Shaping a minibinder for the YjcQ protein

This site on the YjcQ protein from Anaerococcus mixes aromatic and aliphatic side chains with charged groups, most of them acidic. A binder must cover the nonpolar surface while giving polar atoms new partners in place of the water they lose.

The target sequence is: MARDDYDVLVFKILTYFYGVLKRKIAYTDASFKSVIKFNDISEEYLNDVIYMMEEDGYISGMAFEKAWGNNRIALGDFSDIRISSKGIDYIQNNSNMHKVKEYFLEHPELITSLITVLFI

The starting binder, 68 residues long, is: SEEAYEDFRAARERIAARPGATPEMQEFGTSFFSPRKDYRFYLKHKGDPEIRRDLEALFRKYPRFRRQ

In silico complex, binder last:
Amino acid sequence: MARDDYDVLVFKILTYFYGVLKRKIAYTDASFKSVIKFNDISEEYLNDVIYMMEEDGYISGMAFEKAWGNNRIALGDFSDIRISSKGIDYIQNNSNMHKVKEYFLEHPELITSLITVLFI
Amino acid sequence: SEEAYEDFRAARERIAARPGATPEMQEFGTSFFSPRKDYRFYLKHKGDPEIRRDLEALFRKYPRFRRQ
């Protein structure tokens, strides 16, 4: 379910970096990988999604190299990523984000315990 | 390309999973791919034969990632 996978990943990324903004968690690569279930996704796909989210204005702070063939190579550190006010509005008000959140509230076994702490 | 991401991901995971991996090797293995970070790690640790085996061929295959 590619579209569902995208919205779910966007939800996880925004929820995580909102938690970082709110000081509920300090960034580490390990905790970010845990929240997004990195073992289940392609790193190239993750970079594409982060690139699109930054282009849409939901997050900032990540630098990408323009590679030929439309490849995106991360030049920066994911610890520099910050959620924007547009990203906060999106996770709080977008209908697809609400649907993802409600699904995980009903099925908490499908997410890490770390992300449930960040819902608030 | 996806092949490059997967090659470097596998190398980082092997380095982190070795018996006796140091905290620095574990941190490297849990990191995301970054050409500068990965290449600097290789240069720092290439005296270790297993790290050299895991990373030397990759930087020959992808010379564009030799970034300091």
């Amino acid at each position: 379910m590619a579209r569902d996978d995208y919205d779910v990943l966007v939800f996880k990324i925004l929820t995580y970096f909102y938690g970082v903004l709110k000081r509920k968690i300090a960034y580490t690569d390990a905790s970010f990988k845990s929240v997004i279930k990195f073992n289940d996704i392609s790193e190239e796909y993750l970079n594409d999604v982060i690139y699109m989210m930054e282009e849409d204005g939901y997050i900032s702070g990540m630098a990408f190299e323009k590679a030929w063939g439309n490849n995106r190579i991360a030049l920066g550190d994911f610890s520099d990523i910050r959620i924007s006010s547009k990203g906060i509005d999106y996770i709080q008000n977008n209908s697809n984000m609400h649907k993802v959140k409600e699904y995980f509230l009903e099925h908490p076994e499908l997410i890490t315990s770390l992300i449930t702490v960040l819902f608030i | 390309s996806e092949e490059a991401y997967e090659d470097f991901r596998a190398a980082r995971e092997r380095i982190a999973a070795r018996p006796g991996a140091t905290p620095e090797m574990q941190e490297f293995g849990t990191s995301f791919f970054s050409p500068r970070k990965d290449y600097r790690f290789y240069l720092k640790h290439k005296g270790d034969p297993e790290i050299r085996r895991d990373l030397e061929a990759l930087f020959r295959k992808y010379p564009r990632f030799r970034r300091q």

All structures here are computed, and every statement about binding comes from a predicted score for the interface, not from measurement. Mutations always refer to the binder, and each design builds on the best design so far.

Design 1 carries S31H/F32V, and predicted binding is much weaker. In the starting model, binder Phe32 reaches from a loop into a pocket lined by target Asp29, Phe32, Lys33, Phe38, Leu46 and Phe78, while the backbone of binder Ser31 hydrogen-bonds to target Lys33. The variant cannot be placed reliably. Valine is probably too small for the pocket, though histidine may contribute.

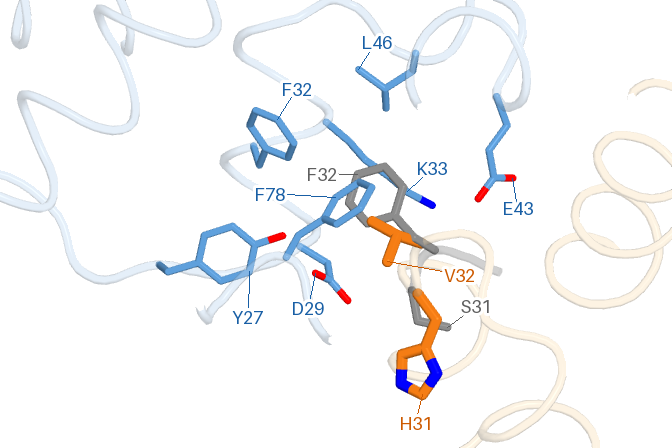
F32V and S31H on the earlier pose, with old side chains gray, new ones orange and target residues, including Phe32, Lys33 and Phe78, blue. The close-ups each come from a single predicted structure, whose polar contacts are dashed; the text follows the consensus of the predictions, so the two can differ.

Design 2, S1K/F32R/S34W, ranks far lower than the start and has no dependable pose. The binder's two loop serines only graze the target, so the likeliest cost is putting charged arginine into a largely nonpolar pocket.

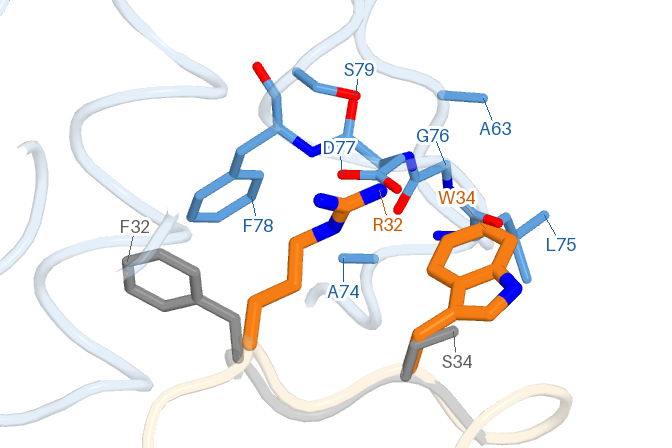
F32R and S34W on the earlier pose, near target Ala74, Leu75 and Phe78.

Design 3, R9M/S31K/F32E, is far inferior by the score, and its placement is uncertain. Glutamate should also be costly to bury in the pocket. Methionine, moreover, cannot replace the hydrogen bonds from Arg9, in the binder's first helix, to the backbone of target Phe38 and Ile41.

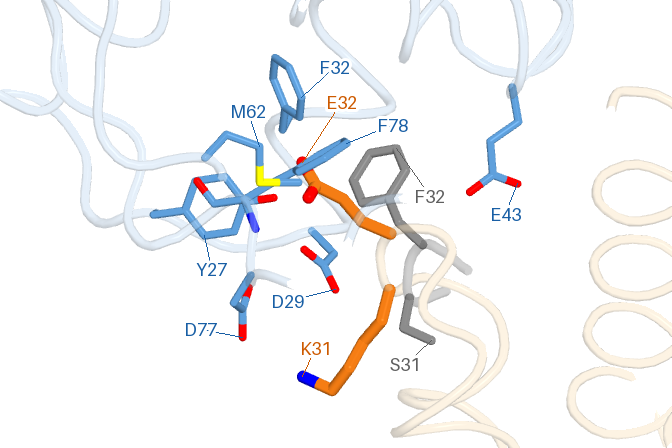
F32E and S31K on the earlier pose, near target Asp29, Phe32 and Phe78.

In design 4, F65I/R67K is predicted to impair binding severely. Near the binder's C terminus, Phe65 originally rests against target Ile73, and Arg67 forms a salt bridge with target Glu65. Both mutations preserve chemical class, yet no credible complex emerges, suggesting that shape or reach matters.

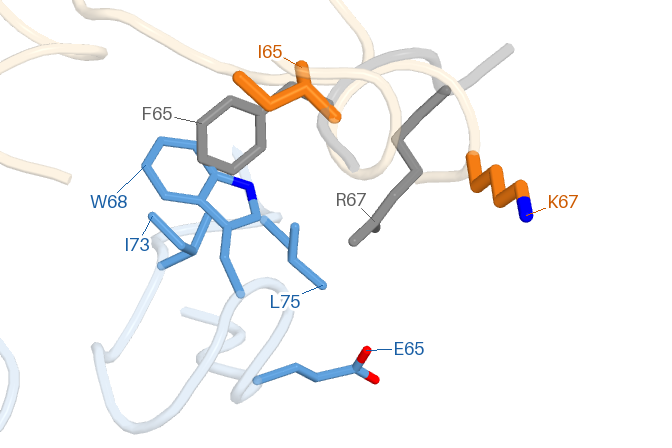
F65I and R67K beside target Glu65, Trp68, Ile73 and Leu75.

With T30E/F33K, design 5, the modelled interaction gets much weaker. Binder Thr30 and Phe33 flank the pocket-filling ring and use their backbones to hydrogen-bond to target Lys33 and Glu43, respectively. Such bonds could survive a side-chain swap, but no clear pose does. Perhaps the new charges disturb the loop.

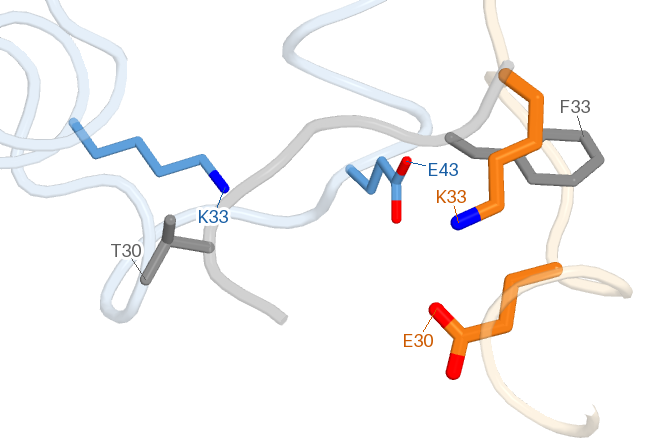
F33K and T30E beside target Lys33 and Glu43.

Design 6 carries P35A/R64M, and predicted binding is much stronger. Pro35, in the binder's third helix, lies against target Ile73, whereas Ala35 makes a backbone-to-backbone hydrogen bond with target Ala74. Alanine has the amide hydrogen that proline lacks, a plausible explanation. In the binder's terminal loop, Met64 now covers target Ile73, where arginine had no lasting contact.

Elsewhere, binder Ser34 and Arg36 engage target Leu75, and binder Arg9 bonds to target Asn39, while binder Tyr5 and Ser31 lose hydrogen bonds. Neither mutation can be credited alone. Both are carried forward in the best design so far.

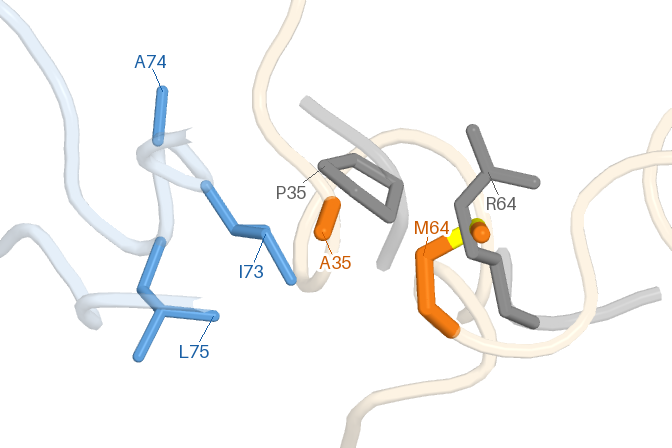
P35A and R64M beside target Ile73, Ala74 and Leu75.

Design 7, R9H/A35E/F65Y, ranks far below design 6, with no trustworthy pose. Histidine may be too short to reach target Phe38 and Asn39 as arginine does. Glutamate adds charge beside the backbone pairing with target Ala74, and tyrosine adds a hydroxyl near target Ile73. Any of these could be responsible.

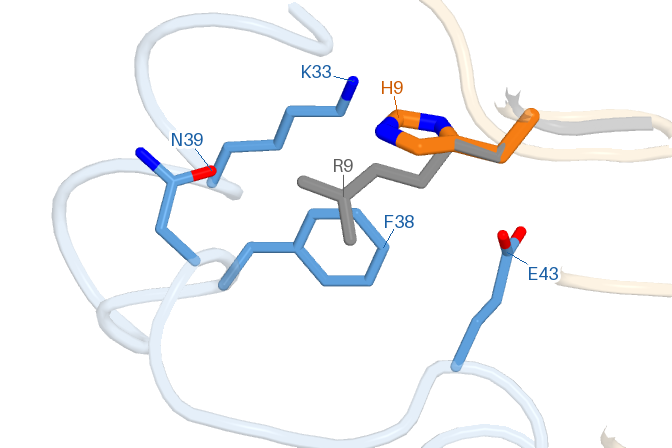
R9H on the earlier pose, near target Phe38, Asn39 and Glu43.

Design 8, G29E/S31K, is greatly inferior by the score and cannot be positioned with confidence. Binder Gly29, in the second helix, and Ser31 only brush the target around Lys33, so lost contacts explain little. Long side chains may simply not fit here.

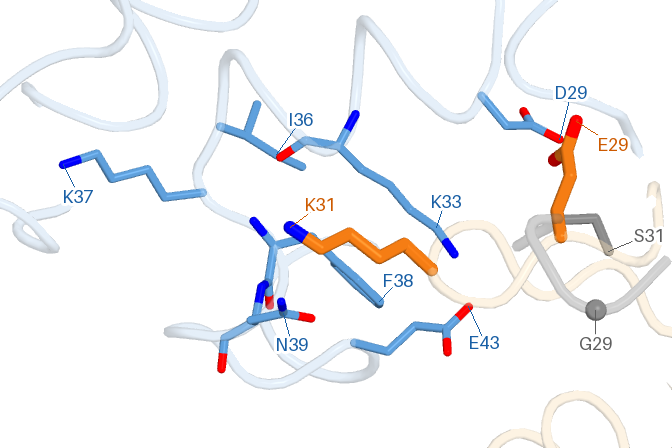
S31K and G29E on the earlier pose, near target Asp29, Lys33 and Phe38.

In design 9, E2R/M64R makes predicted binding far weaker. Binder Glu2 lies against target Glu44 and bonds to it through the backbone despite their like charges. Arginine might seem a better partner, but it makes no stable contact. Binder Arg64 trades target Ile73 for a salt bridge with target Glu65, the pose shifts, and binder Tyr5 loses its packing against target Glu43, Glu44 and Asn47. A new ion pair apparently need not repay lost packing.

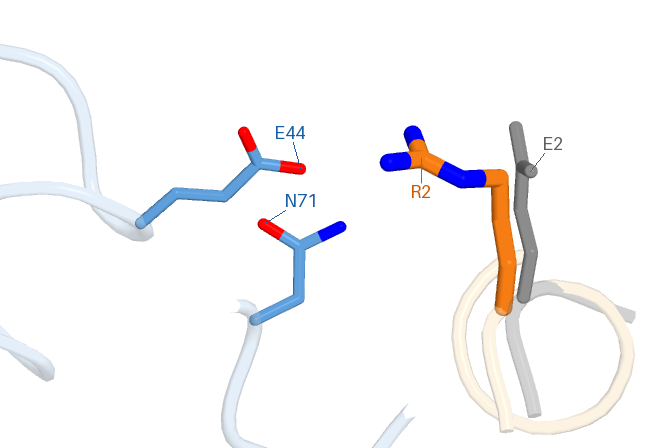
E2R near target Glu44 and Asn71, with the old binder laid onto the new pose.

Design 10, G29Q/R67N, ranks much lower and lacks a reliable pose. Short, neutral asparagine cannot keep the salt bridge from binder Arg67 to target Glu65, and may miss target Leu75 too. Replacing the glycine could add crowding.

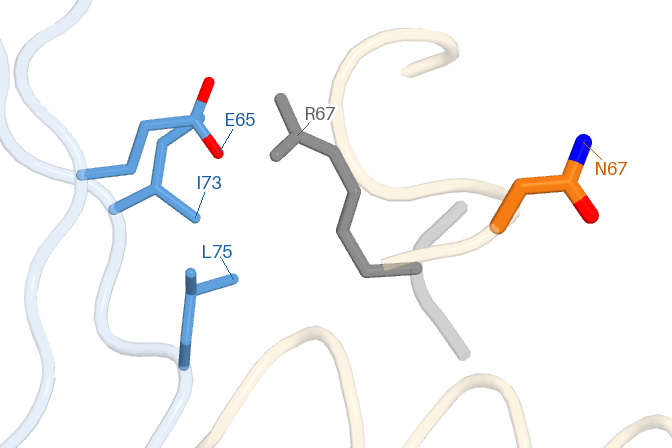
R67N on the earlier pose, near target Glu65, Ile73 and Leu75.

With E2R/F32V/M64Y, design 11, the modelled interaction gets far weaker, and its geometry is uncertain. Three contact points change together: those with target Glu44, the pocket and target Ile73. As in design 1, an underfilled pocket is a reasonable suspect.

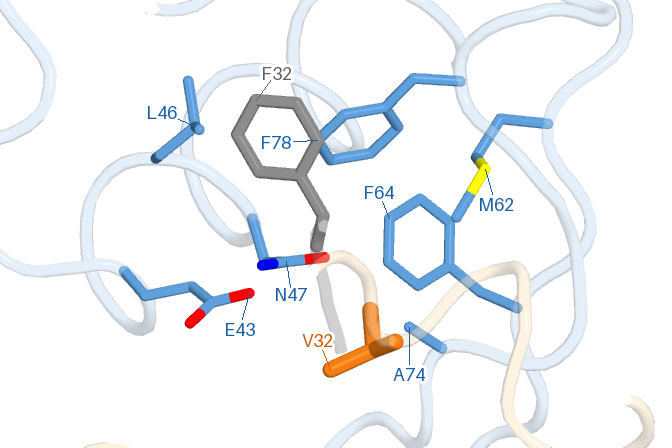
F32V on the earlier pose, near target Leu46, Phe64 and Phe78.

In design 12, E2N/R36P is predicted to improve binding. Binder Asn2 keeps the packing and backbone hydrogen bond with target Glu44 without the neighbouring negative charge. Binder Pro36 touches target Leu75 as arginine did, and may steady the start of the third helix. Binder Tyr5 gains hydrogen bonds to the backbone of target Arg72 and Ala74, while binder Arg9 switches from target Asn39 to the backbone of target Phe38. Both mutations are kept, though their separate effects are unknown.

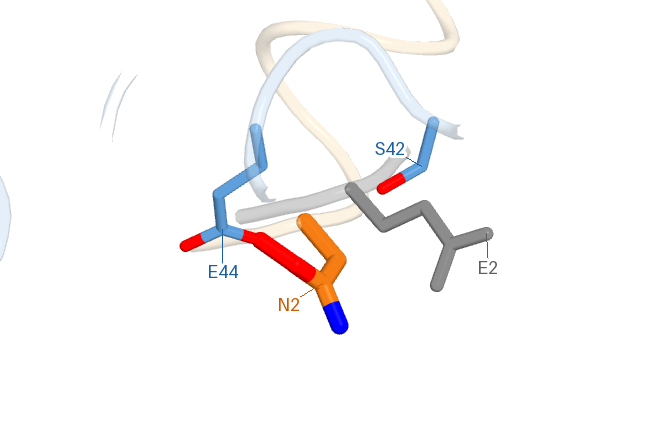
E2N beside target Ser42 and Glu44.

Design 13, N2R/E6D/M64R, ranks far below design 12. Binder Arg2 leaves target Glu44, Asp6 in the binder's first helix loses an already marginal contact, and binder Arg64 again exchanges target Ile73 for Glu65. The binder shifts, and its Tyr5 loses both bonds to the target backbone. The resemblance to design 9 suggests that one or both arginines favor a poorer arrangement.

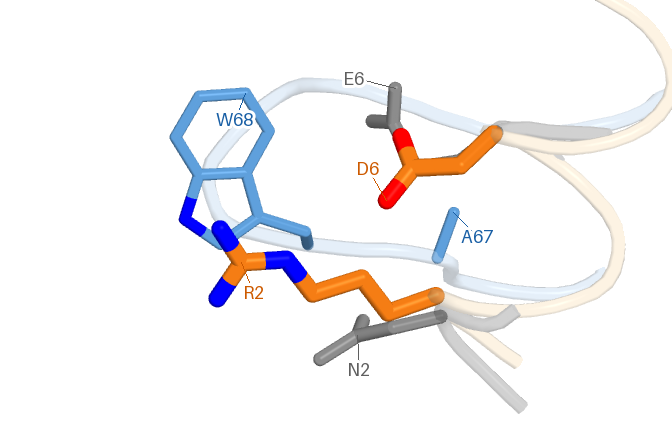
N2R and E6D with target Ala67 and Trp68, the old binder laid onto the new pose.

Design 14 carries R12L/S31R/A35S, and predicted binding is much weaker, with no settled pose. Leucine cannot form the salt bridge between Arg12, in the binder's first helix, and target Glu43. The other mutations alter residues whose backbones bond to target Lys33 and Ala74, so the cause remains open.

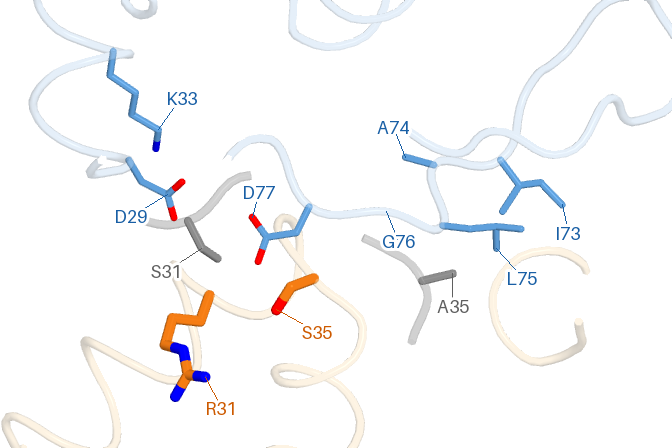
A35S and S31R on the earlier pose, near target Lys33, Ala74 and Leu75.

Design 15, E27D/K44E, is far inferior by the score and yields no convincing complex. Neither Glu27 in the binder's second helix nor Lys44 in its third makes a persistent contact with the target. The contacts do not explain this result.

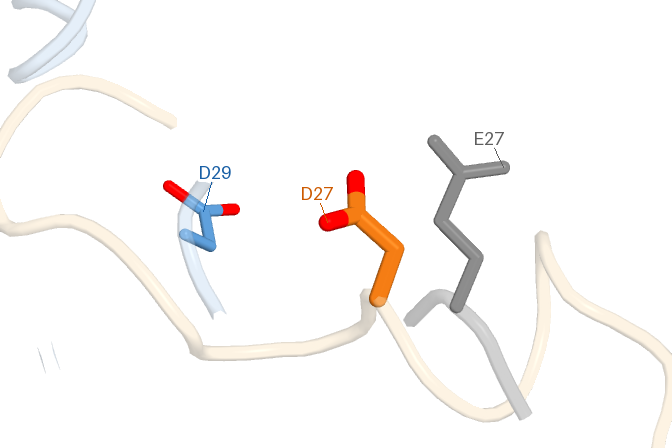
E27D on the earlier pose, with target Asp29.

With S1D/N2Q, design 16, predicted binding is essentially unchanged. Binder Gln2 meets target Glu44 just as asparagine does, and binder Asp1 adds a backbone hydrogen bond to that residue while keeping one to target Asn71. Binder Tyr5 exchanges a bond to target Ala74 for one to target Asn47. Design 12 remains the best design so far.

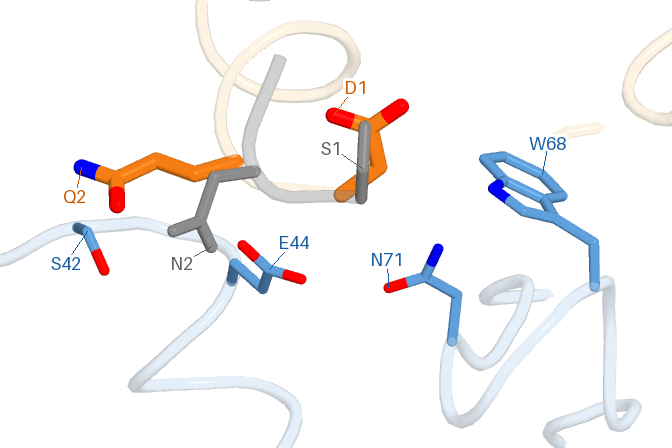
S1D and N2Q beside target Glu44, Trp68 and Asn71.

In design 17, R9M/R12N is predicted to impair binding greatly, leaving the pose undetermined. These side chains can supply neither the hydrogen bonds to the backbone of target Phe38 and Ile41 nor the salt bridge to target Glu43. This edge of the site seems to suit long, positively charged donors.

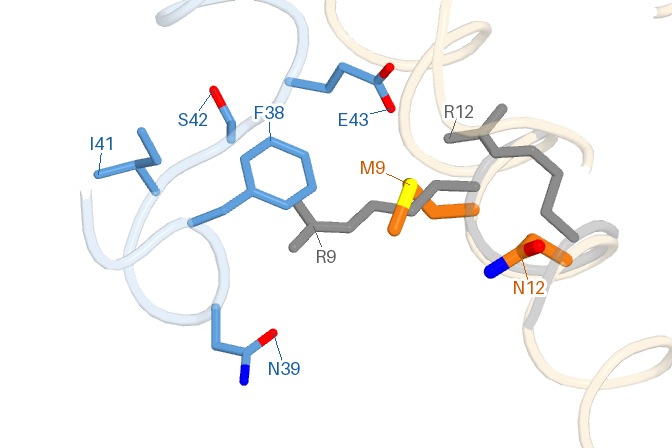
R9M and R12N on the earlier pose, near target Phe38, Ile41 and Glu43.

Design 18, R12Y/F33Y, ranks much lower and has no secure placement. It is the third design to remove binder Arg12 and fare badly, which points to the salt bridge with target Glu43. The added hydroxyl at binder position 33 could also be hard to accommodate.

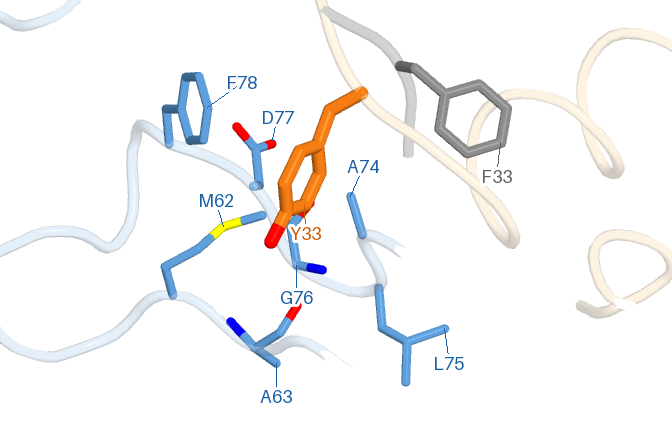
F33Y on the earlier pose, near target Ala74, Leu75 and Phe78.

Design 19, L43Q/K44E/F65L, is superior by the score, and all three mutations are kept. Binder Leu65 retains the nonpolar contact with target Ile73, while binder positions 43 and 44, in the third helix, stay clear of the interface. Binder Met64 moves from target Ile73 to Trp68, and binder Asn2 gains contact with target Asn71. Leucine may let this corner settle better, but its effect is not isolated. K44E, also present in design 15, is evidently tolerable in this combination.

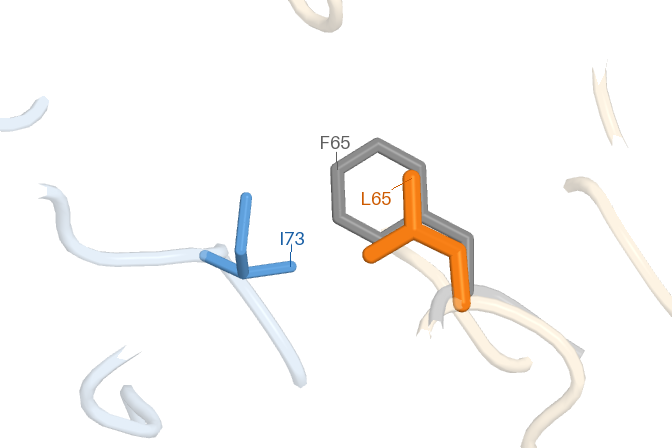
F65L beside target Ile73.

Design 19 is the best overall. It combines E2N/P35A/R36P/L43Q/K44E/R64M/F65L, has a confidently modelled interface and ranks far higher than the start.

Its sequence is: SNEAYEDFRAARERIAARPGATPEMQEFGTSFFSAPKDYRFYQEHKGDPEIRRDLEALFRKYPMLRRQ

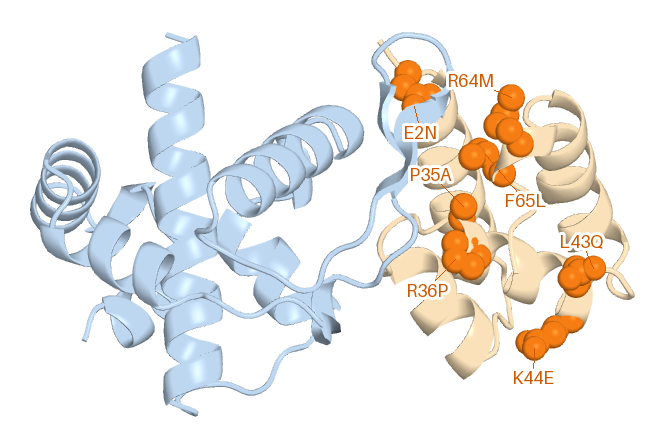
The whole final complex, with the target pale blue, the binder pale orange and side chains that differ from the start as orange spheres.

Because the mutations come in groups, the preferences of single positions are inferences. The predictions favor phenylalanine at binder position 32 for the pocket around target Phe38, Leu46 and Phe78. Along the binder's first helix, they favor Tyr5 and Arg9 as partners for the target backbone and Arg12 opposite target Glu43, preceded by a neutral amide at position 2 beside target Glu44. They also favor binder Ala35 pairing with the backbone of target Ala74, binder Pro36 against target Leu75, nonpolar binder Met64 and Leu65 over target Trp68 and Ile73, and binder Arg67 opposite target Glu65.

In the binder, the predictions argue against small or charged residues at position 32, larger side chains at 29 and 31, arginines together at 2 and 64, and giving up the arginines at 9, 12 and 67.